# Tuning a nanobody against an ArsR family regulator

A phenylalanine ends the chain of this target, an ArsR family transcriptional regulator from the DPANN group, placing a greasy aromatic ring right beside the C-terminus.

Target: MNDELRIFLARSKLRIKVLQELDEKPQIASFLAKKIKKHREVVSRIFLDLQKRTLAICTNPKAPSFRHYKITDKGKITLKELRDLEF

Starting nanobody (VHH): QVQLVESGGGLVQAGGSLRLSCAASGRTDDIFVNGWFRQAPGKEREFVAAIKWLGDKTYYADSVKGRFTISRDNAKNTVYLQMNSLKPEDTAVYYCAAAGTLPTTPAPSRFDYWGQGTQVTVSS

Folding the sequences together gives this model.
Amino acid sequence: MNDELRIFLARSKLRIKVLQELDEKPQIASFLAKKIKKHREVVSRIFLDLQKRTLAICTNPKAPSFRHYKITDKGKITLKELRDLEF
Amino acid sequence: QVQLVESGGGLVQAGGSLRLSCAASGRTDDIFVNGWFRQAPGKEREFVAAIKWLGDKTYYADSVKGRFTISRDNAKNTVYLQMNSLKPEDTAVYYCAAAGTLPTTPAPSRFDYWGQGTQVTVSS
Repeated sequence: MNDELRIFLARSKLRIKVLQELDEKPQIASFLAKKIKKHREVVSRIFLDLQKRTLAICTNPKAPSFRHYKITDKGKITLKELRDLEF
Repeated sequence: QVQLVESGGGLVQAGGSLRLSCAASGRTDDIFVNGWFRQAPGKEREFVAAIKWLGDKTYYADSVKGRFTISRDNAKNTVYLQMNSLKPEDTAVYYCAAAGTLPTTPAPSRFDYWGQGTQVTVSS
């Protein structure tokens, strides 16, 4: 995991939480937002930021609504590295 | 804003044990890492132990490894430091600390919140 990605995640517990939720199962922004008690727009922005960094991917990008996001292999590896990161 | 209050310090003979507590209040869901630091007279504040929110992974300074154990009770928002096999060189003010970001080093500057400290004195 490079330093830019580490800093991106290390500054937001919410970004890590969303990535963990995607590791459990594919998610839709509105449903996840309700589960974690955040605004849908915040979760949707995090999904886009995670996808930009190839940590998540939308599986139905042409859908007009209810876009599904899932964690990528890079996303799973990144979570493992964060969990195992030494001081 | 997070407030931290240490307790459990005192006077103990070498070889003895003490358990320090750190009660957290306020916006405790923003904490990534809880830690303990200590400062002996005339010395700089030094890292003792830390516990991460993610995966509950623990870290220890070499000088305390095997003798001290950090733990956390999330229901009580309380972090503990169990100190066994105490030595006179463990004598210090012990500070509870917390970080609102995930630090990459155990330096005091990486921790955002601090308690007022509790004195631990180990007599020979």

Structures and outcomes here are all computed, with each swap judged by how a predicted interface responds, and nothing is measured. Numbering runs sequentially along each chain rather than following an antibody scheme. Every swap is in the binder, and each mutant is compared with the incumbent, the best design so far.

## 1. Y59S

This swap trades a CDR2 tyrosine for a small polar serine. The starting design has no reliably predicted binding mode, so Y59 has no assignable contacts. The modelled interface is essentially unchanged. Placement remains uncertain, and the starting design stays the incumbent.

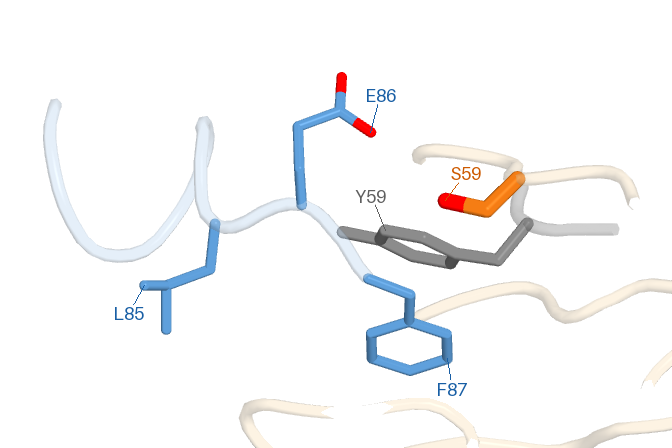
Y59S with target L85, E86 and F87, showing the old side chain in gray, the new one in orange and target residues in blue. Throughout, dashed lines are the polar contacts of just the one model drawn; some don't hold up in repeat predictions, and the text doesn't count them.

## 2. K52L

CDR2's K52, also without defined partners, becomes leucine. The mutant is expected to be a weaker binder and is dropped. It has no dependable pose either, so the loss of a charged hydrogen bond donor is only a possible explanation.

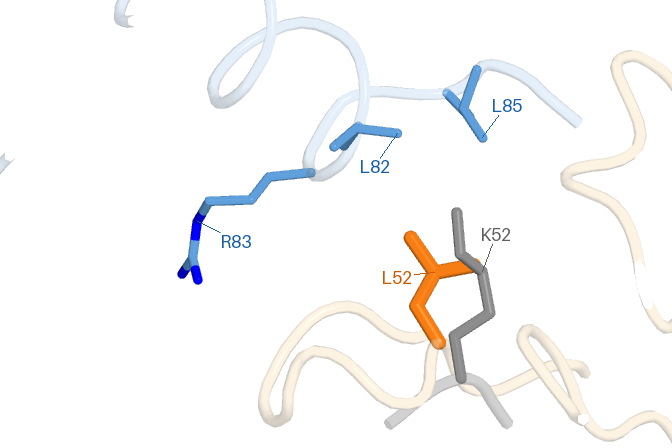
K52L with target L82, R83 and L85.

## 3. I31Y and L102V

CDR1 gains an aromatic ring at 31, while CDR3 gets a shorter, beta-branched residue at 102. Neither original has known contacts yet. The pair is computed to be unfavorable and is discarded. With docking still unresolved, the cost cannot be assigned to either swap.

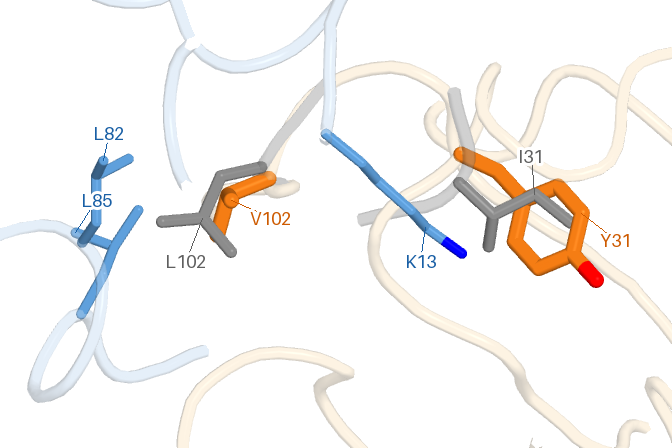
L102V and I31Y with target K13, L82 and L85, the old binder laid onto the new pose.

## 4. V33F

V33 in CDR1, another residue with no established partner, grows into phenylalanine. The modelled interface deteriorates, so valine stays. The ring may be too bulky, but there is no trustworthy pose to check that against.

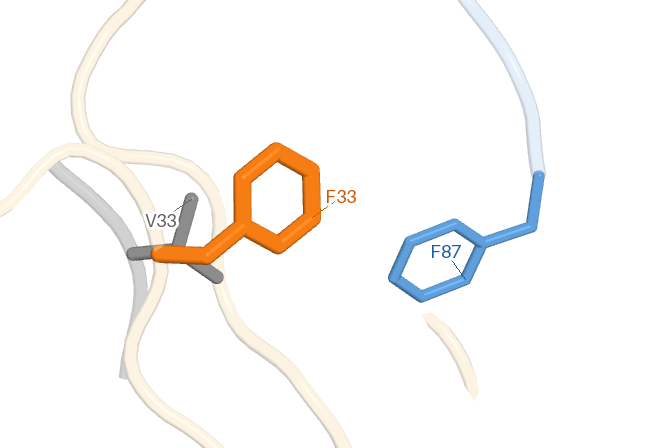
V33F with target F87.

## 5. Y59L and G100L

Leucines replace Y59 in CDR2 and G100 in CDR3, both still without defined contacts. This mutant is expected to be a stronger binder and becomes the incumbent.

A credible pose now appears, with L59 against the target's terminal F87 and L100 just grazing target R11. Leucine is a natural hydrophobic partner for the ring, while replacing glycine could stiffen CDR3. Either or both may be responsible.

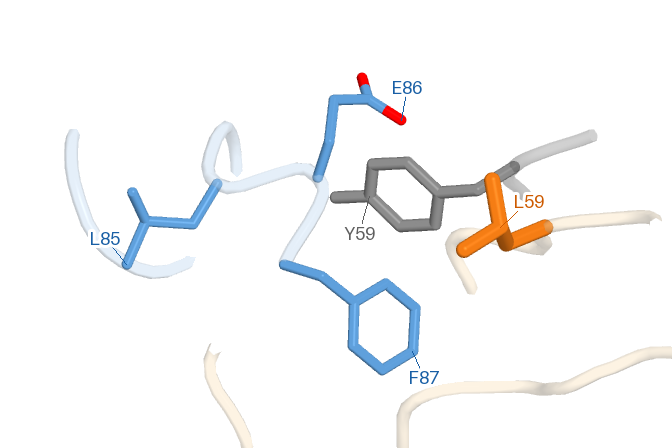
Y59L with target L85, E86 and F87.

## 6. I31W

I31, whose backbone hydrogen bonds to target K13, is swapped for tryptophan. The change is computed to be unfavorable and is not kept. The pose becomes uncertain again. Tryptophan has the same backbone groups, so its bulk may disturb the loop shape that presents them.

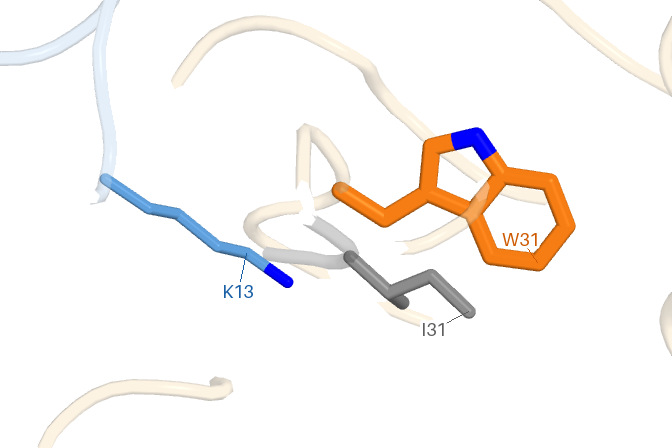
I31W with target K13.

## 7. K52R

K52 donates hydrogen bonds to the backbone of target L82 and L85. With arginine in its place, the modelled interface improves, giving a new incumbent.

R52 bonds to the backbone of target L82 and R83 and also lies against F87. Its flat guanidinium group probably suits both jobs, offering several donors to carbonyls at the end of a helix and a broad face to the ring. Leucine, tried earlier, offers no side-chain donors.

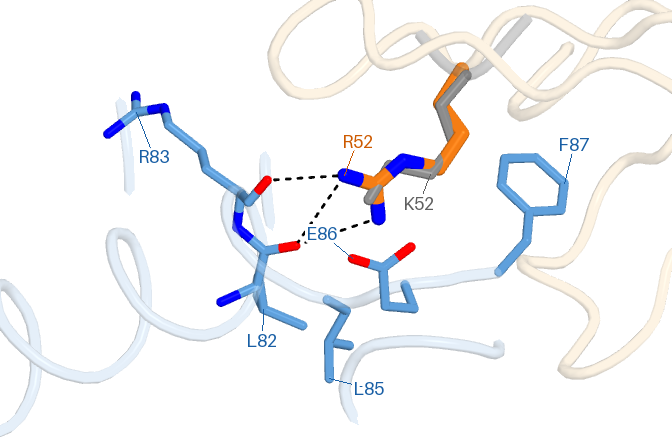
K52R with target L82, R83, L85, E86 and F87.

## 8. D29Y and V33L

Both swaps enlarge CDR1 residues. D29 hydrogen bonds through its backbone to target K13, and V33 rests against target F87. The mutant is expected to be a much weaker binder and is set aside.

No reliable pose survives. Removing a negative charge near K13 could hurt, as could crowding F87, which would fit the V33F result. The two effects cannot be separated here.

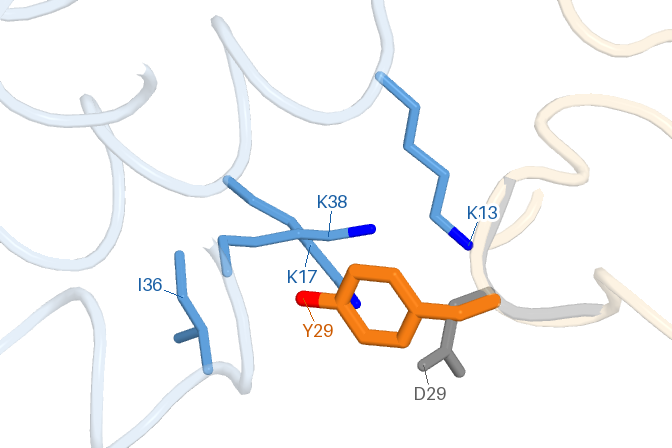
D29Y with target K13, K17, I36 and K38, the mutant laid onto the earlier design's pose.

## 9. L54Y and L102A

L54 in CDR2 nestles against target I16, L82 and R83. L102 in CDR3 contacts target A10 and shares a backbone-to-backbone hydrogen bond with it. On changing them to tyrosine and alanine, the modelled interface deteriorates, and the incumbent stands.

Y54 keeps all three neighbors and adds a hydrogen bond to the backbone of target L79, but A102 loses its bond and hardly reaches A10. The loss at A10 may outweigh the gain, although neither swap is tested alone.

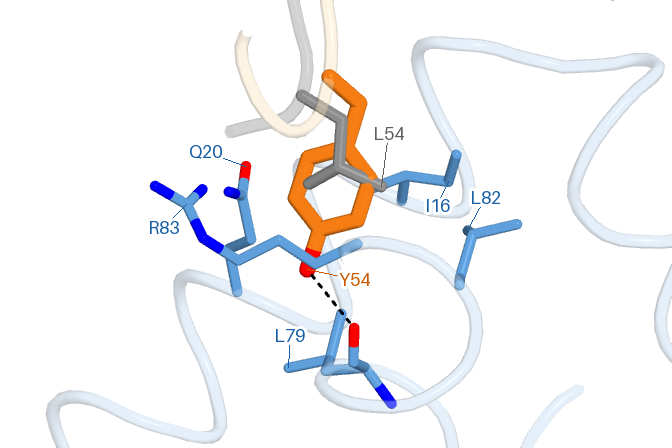
L54Y with target I16, Q20, L79, L82 and R83.

## 10. F32H

F32 in CDR1 sits against target A10, K13 and I16. Replacing it with the smaller, more polar histidine is computed to be favorable, and H32 is carried forward.

H32 only brushes K13 and I16, and the binder's R52 loses its bond to the backbone of target L82. These thinner contacts do not explain the gain.

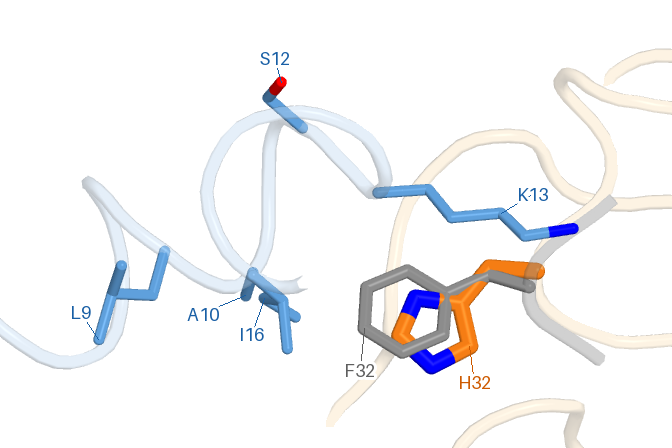
F32H with target L9, A10, S12, K13 and I16.

## 11. I31L and L54I

Two residues become their isomers: I31, with its backbone bond to target K13, and L54, which touches target I16, L82 and R83. The modelled interface deteriorates sharply, so both originals stay.

The binder no longer docks convincingly. Size and hydrophobicity are nearly unchanged, which suggests that side-chain branching matters at one or both positions.

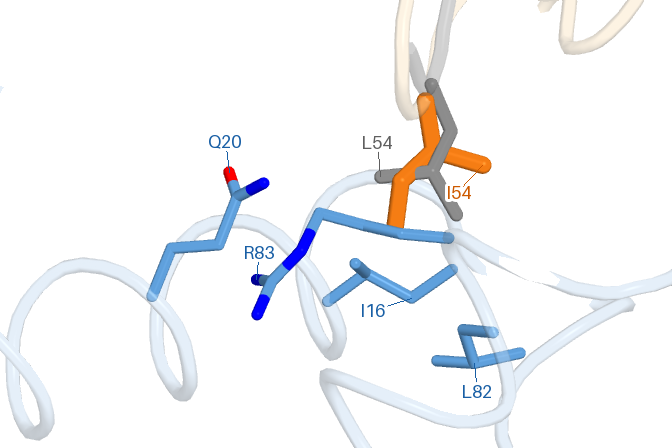
L54I with target I16, Q20, L82 and R83.

## 12. L59S and P103L

L59 leans on target F87, which CDR3's P103 touches only lightly. With serine and leucine in their places, the mutant is expected to be a stronger binder and takes over as incumbent.

S59 keeps contact with F87 and adds a hydrogen bond to its backbone, while L103 remains peripheral. The binder's R52 gains contact with target L85 and a bond to the E86 backbone, giving up its bond to R83. Binder K57 trades a backbone bond to target D84 for packing against it, and binder V33 leaves F87.

Serine at 59 made no difference in the starting design, so its hydroxyl may help only once the target's tail is held nearby. Removing the proline could equally have let CDR3 settle.

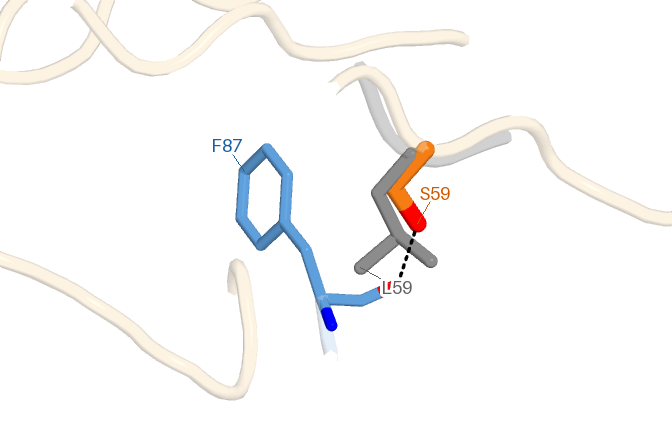
L59S with target F87.

## 13. A50Y and R52T

In CDR2, A50 becomes tyrosine and R52 becomes threonine. A50 touches target F87, while R52 packs against L85 and F87 and bonds to the backbone of L85 and E86. The combination is computed to be strongly unfavorable and is rejected.

The predicted pose loses its certainty. Threonine probably cannot match arginine's reach, and tyrosine may fill the space F87 needs.

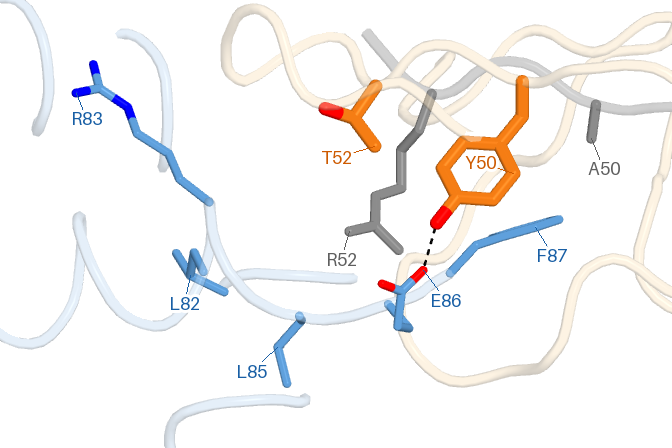
R52T and A50Y with target L82, R83, L85, E86 and F87.

## 14. I51L and L102K

CDR2's I51, in only glancing contact with target F87, becomes leucine. L102, which packs and hydrogen bonds at target A10, becomes lysine. A far weaker binder is expected, and the incumbent holds.

There is no clear pose to inspect. Lysine may be unwelcome at a hydrophobic contact beside the target's positive R11, though I51L could also disturb the base of CDR2.

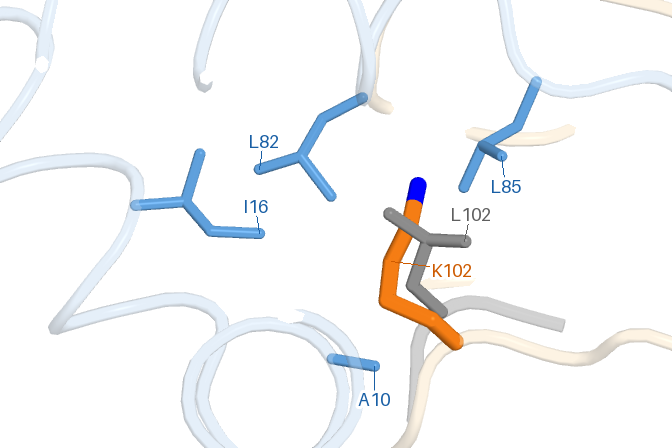
L102K with target A10, I16, L82 and L85, the mutant laid onto the earlier design's pose.

## 15. D30L

D30 in CDR1 skims target K13 and K38. With leucine here, the modelled interface deteriorates badly, so aspartate is retained. Docking becomes unreliable, a large effect for such light contact. Attraction between the carboxylate and the two lysines may matter even without tight packing.

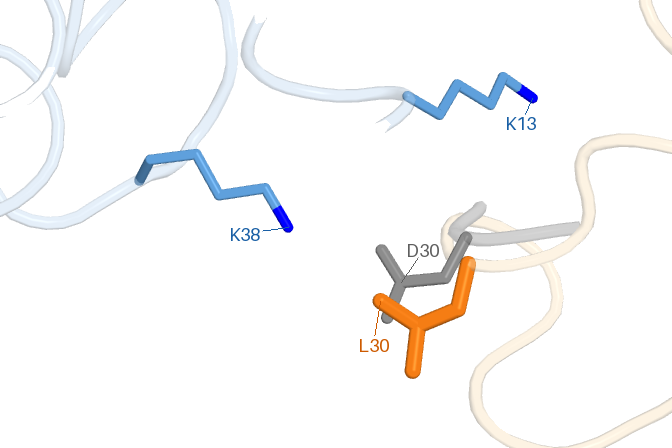
D30L with target K13 and K38, the mutant laid onto the earlier design's pose.

## 16. D30Q

The same aspartate, near target K13 and K38, now becomes polar but neutral glutamine. This swap is computed to be highly unfavorable and is discarded too. Again no firm pose remains. Since neither leucine nor glutamine substitutes, the likely requirement is aspartate's charge, or a role its short side chain plays in shaping the loop.

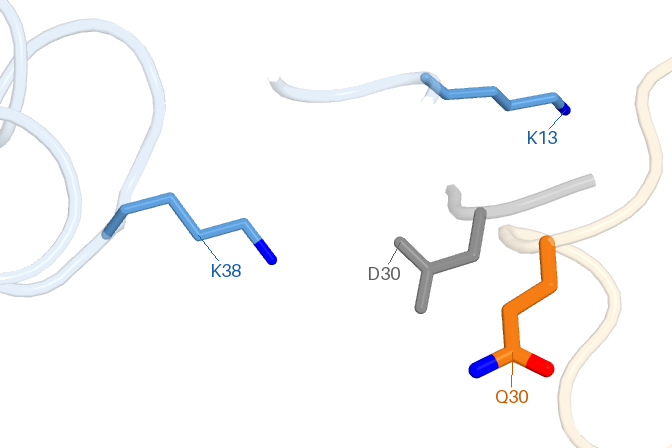
D30Q with target K13 and K38.

## What the target wants

The best design overall is mutant 12, carrying F32H, K52R, Y59S, G100L and P103L relative to the start. It has a confidently predicted interface and is expected to be a far stronger binder than the starting nanobody.

Final sequence: QVQLVESGGGLVQAGGSLRLSCAASGRTDDIHVNGWFRQAPGKEREFVAAIRWLGDKTSYADSVKGRFTISRDNAKNTVYLQMNSLKPEDTAVYYCAAALTLLTTPAPSRFDYWGQGTQVTVSS

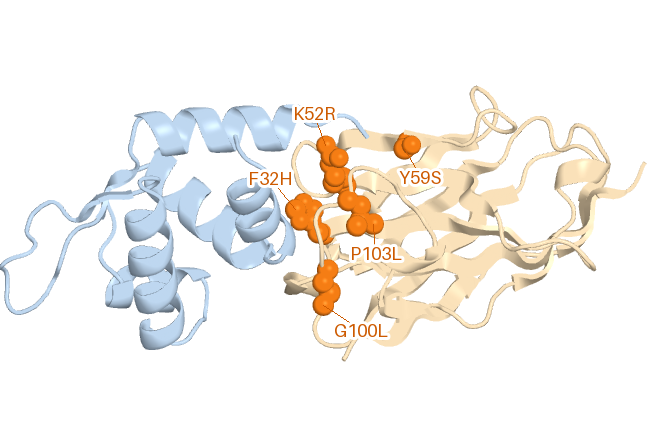
The final complex, with the target in pale blue, the binder in pale orange and side chains that differ from the start as orange spheres.

The predictions favor surrounding target F87 with binder A50, R52, K57, S59 and P106, while binder T104 meets target L85. Position 52 does best with arginine, which combines packing with hydrogen bonds to the tail's backbone. A small residue at 50 and a hydroxyl at 59 fit this arrangement, though the evidence for each comes from paired swaps.

Along the target's helices, the modelled interface relies largely on hydrophobic side chains. Binder W53 covers K13, I16, K17 and Q20, binder L54 meets I16, L82 and R83, and binder T101 and L102 hold A10. W53 is never varied, and every mutant altering L54 or L102 fares worse, always alongside another swap.

In CDR1, the predictions favor aspartate at 30 near the target's lysines, histidine over phenylalanine at 32, and keeping D29 and I31, whose backbones bond to target K13. They argue against large aromatics at 31 or 33, leucine at 52, and neutralizing D30, however slight its contacts look.